# Fitting a nanobody to a putative thioesterase

How do you cover a surface where oily side chains lie among charges and exposed backbone? Burying hydrocarbon pays, but a polar group stripped of water needs a new partner. That is the problem posed by our target, a putative thioesterase from a viral metagenome.

Here is the target: MADVVKIILSDYKPEAQYLKSAAMGALGLIGHFQVDTSVHLKTPLEHITKTETGICVNQLERVLVAELLESGYVAEWGELNFIKWNPSKLGDEGLVIVHEDITFKAPINPGMEFEGRMWMAEERRSRNGNYHIKIGYSFFHDAHHGSLRICFIPSMAERVDIEELQWRN

And here is the starting nanobody: QVQLVETGGGLVQAGGSLRLSCATSGFTFNFYIAGWYRQAPGKERELVASIAGIDNTKYADSVKGRFTISRDNAKNTISLEMNSLKPDDTAVYYCNIEPVVGGGEENWGQGTQVTVSS

The two are predicted to dock like this:
Amino acid sequence: MADVVKIILSDYKPEAQYLKSAAMGALGLIGHFQVDTSVHLKTPLEHITKTETGICVNQLERVLVAELLESGYVAEWGELNFIKWNPSKLGDEGLVIVHEDITFKAPINPGMEFEGRMWMAEERRSRNGNYHIKIGYSFFHDAHHGSLRICFIPSMAERVDIEELQWRN
Amino acid sequence: QVQLVETGGGLVQAGGSLRLSCATSGFTFNFYIAGWYRQAPGKERELVASIAGIDNTKYADSVKGRFTISRDNAKNTISLEMNSLKPDDTAVYYCNIEPVVGGGEENWGQGTQVTVSS
């Protein structure tokens, strides 16, 4: 786990490395976060923004996907050896977010430590045989929660099947 | 608390069929690998079949073509369809859940007896 977190964070600027640690528990993958300030604003706000929480979600999601790749969770993912530890290349190899739900119930203050948690909400094959996973998430006692649907389309670089990017399957 | 309960064992004649079922509870939405293992008296526990995700299945050579593992996430069940049973299949069968991400605990059921008479 620590090695995977280090690899994922290497794609982020130091000031945007919000994920501090991650571990699997009975209720899913748990990440520990700290966001000191908005790195994209000239004048920091008194709360973290959707941009920072979105980065937290993506950092934890990338850890989860890397662990699934390493385990051989889906049989055809074994063909992705050269991208196993390079998260910036997963989209080029056809692993794409195709839907997200987001709800914000309460602000999160800069500098505070908080937890985020991810779990498997759904998994299925589309009619084309592509694997879909739906990941639920909850950060800071449900202050920010939602879901991600991720689809694996092996030849993404060569073509995009628009049907696989839509939720009608 | 994670619980696994096996059902469907029993006594069957050689050539017969059984369906084992494993009810899972006490955890929510972990990424896991599910398996069926068996242990005959005086032998070590051995893997019979495993499934990662919904369709990444693996089988022991001794059961290939006769046994089928499946998983129904909506019902929280893992099943083992056993056909063409042989006396050598006699054992206690256990289901198992193992998280795919490190740091999680492996979990076992209490087992169900399968006895195949000649």

Numbering runs sequentially along each chain, without an antibody scheme. Every structure and outcome here is computed, and none is measured at the bench. Mutations are always in the nanobody, and each mutant is compared with the template, the best design so far.

## Glycine 102 to tryptophan

We begin in CDR3, where Gly102 grazes the target's Met1, Met24 and Glu67. With tryptophan here, the mutant ranks worse. It has no reliable placement on the target; perhaps the loop needs glycine's flexibility, or lacks room for an indole.

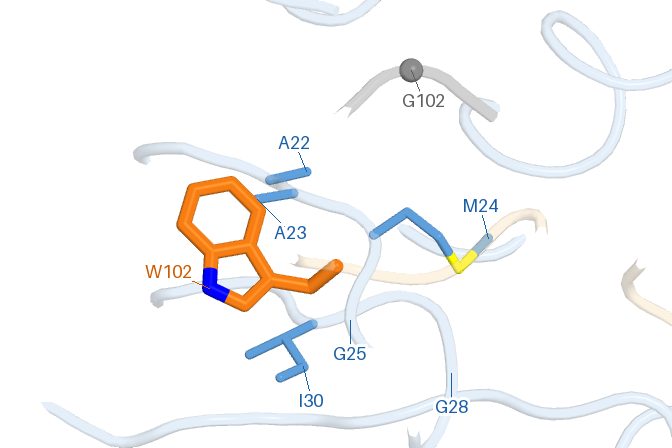
Glycine 102 to tryptophan on the template's pose, with the old residue gray, the new one orange, and target residues, including Met24 and Gly25, blue. Only one of the repeated predictions is pictured each time, with dashes for its possible hydrogen bonds; the description keeps to bonds found in a majority of the models.

## Phenylalanine 31 to leucine, glycine 53 to tryptophan

Phe31 in CDR1 rests against the target's Leu64, Leu68, Trp119 and Met120, while Gly53 in CDR2 skims its Tyr73, Glu123 and Tyr131. The pair comes out far behind in the prediction, with no dependable pose. Either a smaller residue at 31 or crowding at 53 could be responsible.

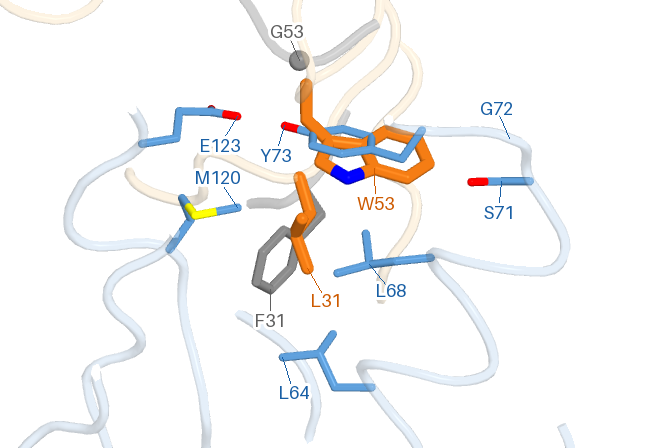
Leucine 31 and tryptophan 53 on the template's pose, with target Leu64, Tyr73 and Glu123.

## Tyrosine 32 to alanine

Tyr32 in CDR1 only brushes the target's Tyr73. Trimming it to alanine is predicted to diminish binding sharply, and the complex becomes uncertain. So light a contact hardly explains that; the ring may support the nanobody's own loops.

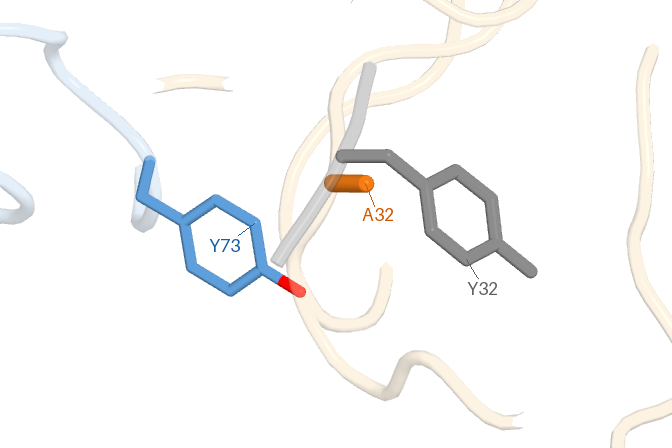
Tyrosine 32 to alanine on the template's pose, with target Tyr73.

## Asparagine 56 to isoleucine, valine 101 to histidine

Asn56 in CDR2 hydrogen-bonds to the backbone of target Gly72 and leans on Ala75. Val101 in CDR3 meets target Met1, Met24 and Glu67. The modelled interaction gets much weaker, and no convincing pose emerges. Isoleucine's side chain cannot make that hydrogen bond and histidine adds bulk, but we cannot separate their effects.

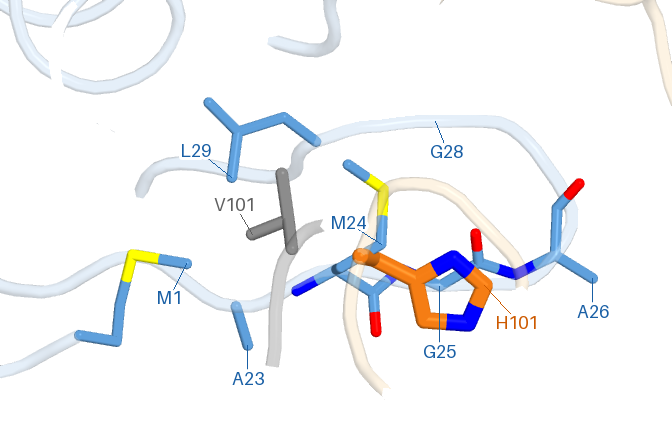
Valine 101 to histidine on the template's pose, with target Met1 and Met24.

## Tyrosine 32 to leucine

Back to Tyr32 and its faint touch on target Tyr73, now with leucine. This mutant ranks far worse and cannot be placed with confidence. Since neither alanine nor leucine substitutes, hydrophobicity alone seems insufficient; the ring or its hydroxyl probably matters.

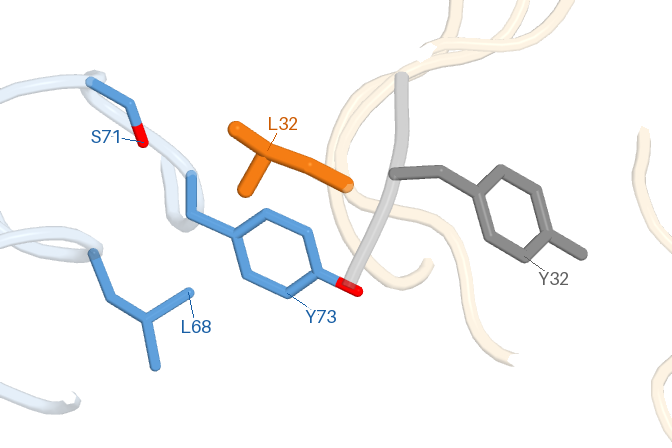
Tyrosine 32 to leucine on the template's pose, with target Leu68, Ser71 and Tyr73.

## Valine 101 to proline

Now Val101 changes alone, from its seat against target Met1, Met24 and Glu67. Proline is computed to be highly unfavorable, leaving the pose unresolved. Its ring restricts the backbone, which may deny CDR3 the shape it needs.

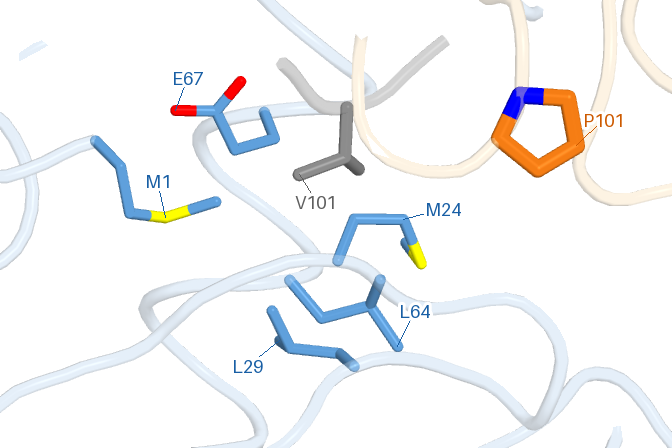
Valine 101 to proline on the template's pose, with target Met1, Met24 and Glu67.

## Phenylalanine 31 to leucine

Next we isolate the change at Phe31, which nestles among target Leu64, Leu68, Trp119 and Met120. The prediction is essentially unchanged, so we keep the template. Leucine retains Leu64 and Met120, apparently enough hydrophobic contact. That points to tryptophan 53, alone or in combination, as the trouble in the earlier pair.

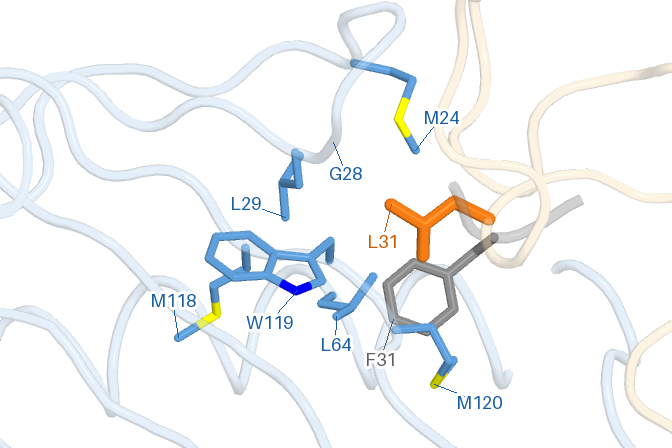
Phenylalanine 31 to leucine, with target Leu64, Trp119 and Met120.

## Alanine 52 to lysine

Ala52 in CDR2 sits against the target's Tyr73. Lysine comes out ahead in the prediction, and this mutant becomes the template. Lys52 keeps the Tyr73 contact and adds a hydrogen bond to the backbone of target Ser71. The likely advantage is reach: a hydrocarbon stem to lie along the ring, and an amine to meet a carbonyl beyond it.

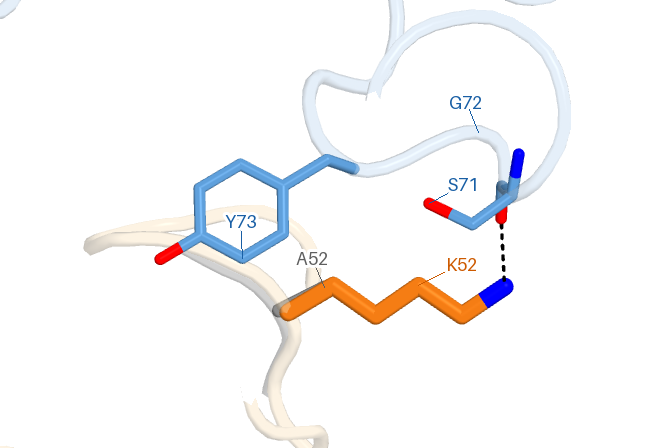
Alanine 52 to lysine, with target Ser71, Gly72 and Tyr73.

## Asparagine 30 to lysine

Asn30 in CDR1 hydrogen-bonds to the backbone of target Ala26. With lysine here, the modelled interaction gets far weaker, and no trustworthy pose remains. A short amide plausibly fits this target loop where a long, charged chain overshoots.

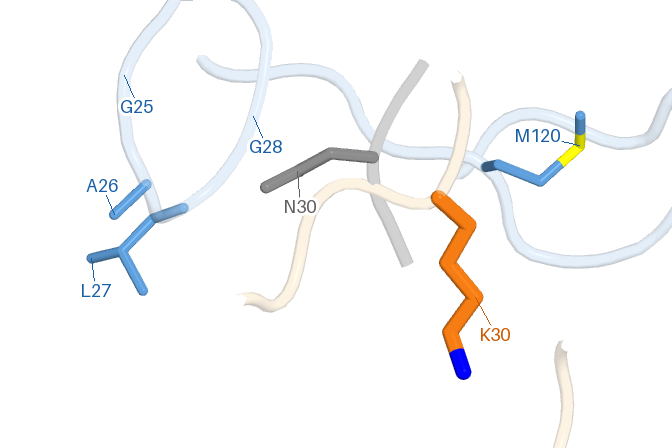
Asparagine 30 to lysine, with target Gly25, Ala26 and Leu27.

## Phenylalanine 29 to tyrosine, aspartate 55 to tyrosine

In this template, Phe29 in CDR1 lightly touches target Trp119 and Met120, and Asp55 in CDR2 forms a salt bridge with target Arg125. The double mutant ranks much worse, its placement uncertain. Losing the charge pair is a natural suspect, though the added hydroxyl at 29 may contribute.

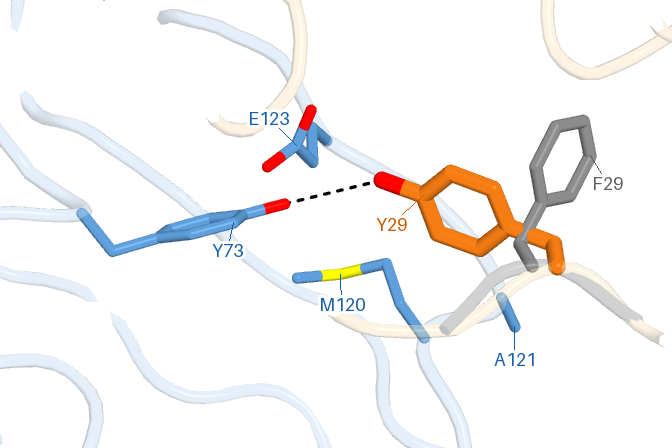
Phenylalanine 29 to tyrosine, with target Tyr73, Met120 and Glu123.

## Phenylalanine 31 to histidine, valine 101 to isoleucine

Phe31 still lies on target Leu64, Leu68, Trp119 and Met120, and Val101 on target Met1 and Glu67. Together these mutations are predicted to diminish binding greatly, and the model finds no secure fit. Histidine may be too polar for a patch that accepts leucine, or isoleucine may crowd CDR3.

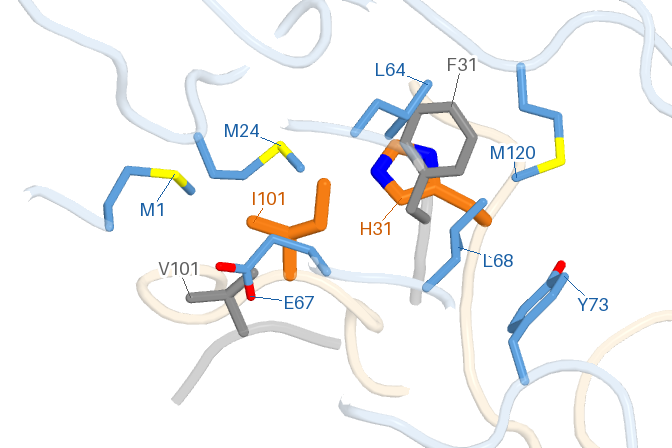
Histidine 31 and isoleucine 101, with target Met1, Leu64, Glu67 and Leu68.

## Phenylalanine 27 to leucine, threonine 28 to aspartate

In CDR1, Phe27 grazes target Ala26 and Leu27, and Thr28 grazes that same Ala26. The mutant ranks about level, and the template stays. The new leucine makes no lasting contact, while the aspartate just reaches both target residues, suggesting a tolerant rim.

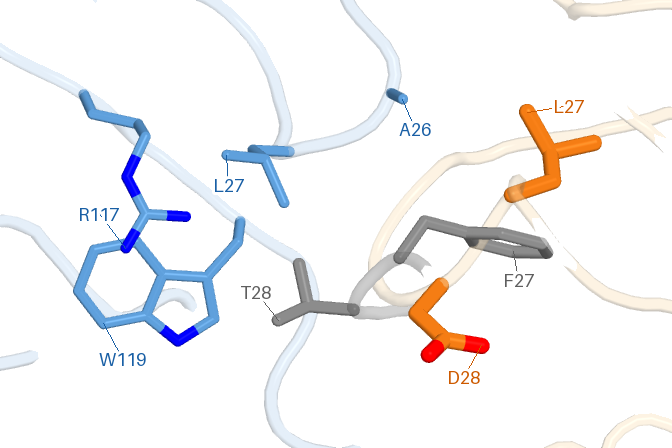
Leucine 27 and aspartate 28, with target Ala26 and Leu27.

## Glycine 53 to aspartate, asparagine 56 to threonine

Gly53 lies close to target Tyr73, Glu123 and Tyr131; Asn56 bonds to the target's Gly72 backbone and touches its Ala75. The combination is computed to be very unfavorable, without a credible pose. Aspartate could repel Glu123, and threonine could be too short for the hydrogen bond.

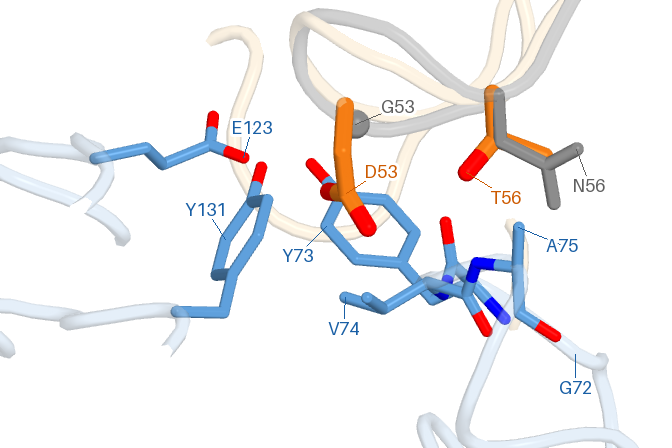
Aspartate 53 and threonine 56 on the template's pose, with target Gly72, Tyr73 and Glu123.

## Proline 99 to leucine, valine 101 to glycine

In CDR3, Pro99 has no persistent target contact, while Val101 presses on target Met1 and Glu67. This pair is predicted to boost binding greatly, and it becomes the template.

Yet Leu99 also lacks a steady contact, and Gly101 only skims target Met1, Met24 and Glu67. The gains lie elsewhere: the nanobody's Val100 now packs against target Glu67 and Leu68, and its Phe29 forms a backbone-to-backbone hydrogen bond with target Met120. A freer CDR3 may let the nanobody settle closer, though neither mutation can be credited alone.

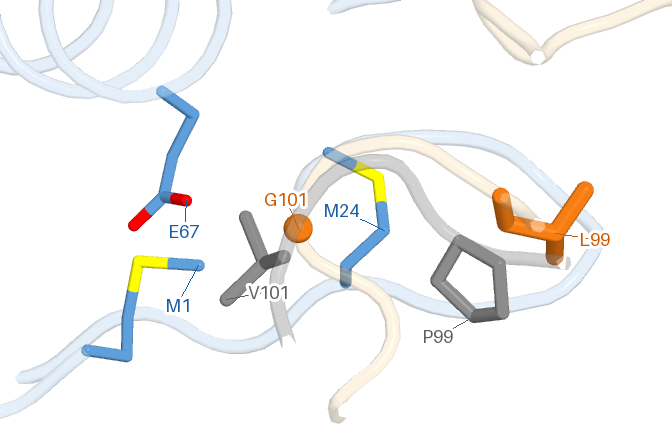
Leucine 99 and glycine 101, with target Met1, Met24 and Glu67.

## Glycine 53 to histidine, valine 100 to phenylalanine

Gly53 still skirts target Tyr73, Glu123 and Tyr131, and Val100 fits against target Glu67, Leu68, Ser71 and Tyr73. The mutant falls far behind in the prediction, with its pose in doubt. Either ring might overfill a snug space.

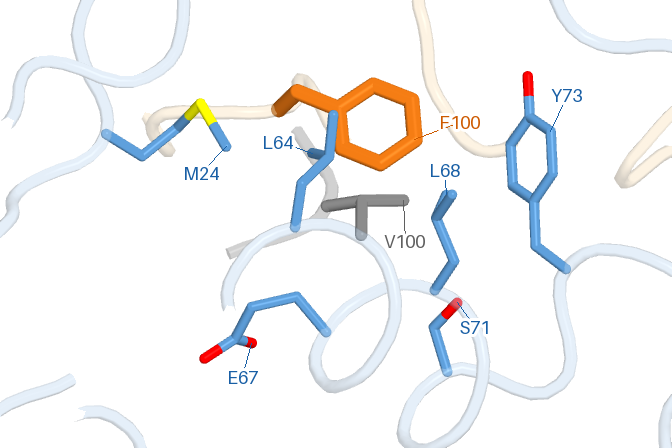
Valine 100 to phenylalanine on the template's pose, with target Glu67, Leu68, Ser71 and Tyr73.

## What this target wants

The best design carries alanine 52 to lysine, proline 99 to leucine and valine 101 to glycine. It ranks far better than the start, with a confidently predicted interface.

Its sequence is: QVQLVETGGGLVQAGGSLRLSCATSGFTFNFYIAGWYRQAPGKERELVASIKGIDNTKYADSVKGRFTISRDNAKNTISLEMNSLKPDDTAVYYCNIELVGGGGEENWGQGTQVTVSS

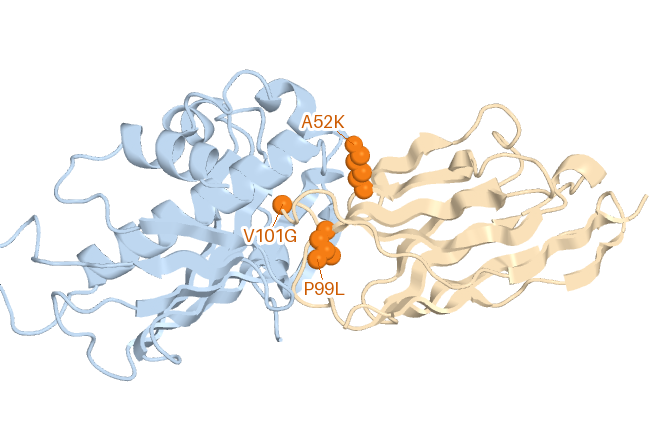
The final complex, with the target pale blue, the nanobody pale orange and the changed side chains as orange spheres.

The predictions favor a hydrophobic center: Phe31 against target Leu64, Leu68, Tyr73 and Met120, with leucine tolerated in the starting design, and compact Val100 beside it. The nanobody's Phe29 covers target Leu27 and Trp119, and its Ile54 lies against target Glu123, Arg124 and Tyr131.

Around that center, they favor hydrogen bonds to the target's backbone, from nanobody Phe29 to Met120, Asn30 to Gly25, Lys52 to Ser71, Ile54 to Tyr131 and Asn56 to Gly72. Charges come paired: nanobody Asp55 with target Arg125, and framework Arg71 with target Glu123.

Finally, they favor keeping the nanobody's Tyr32 and a supple CDR3, with Leu99 and Gly101 together. Avoid lysine at 30, proline at 101 and tryptophan at 102. Be wary, too, of replacing Gly53, Asp55 or Asn56: every mutant that does so ranks far worse, although each carries a second mutation.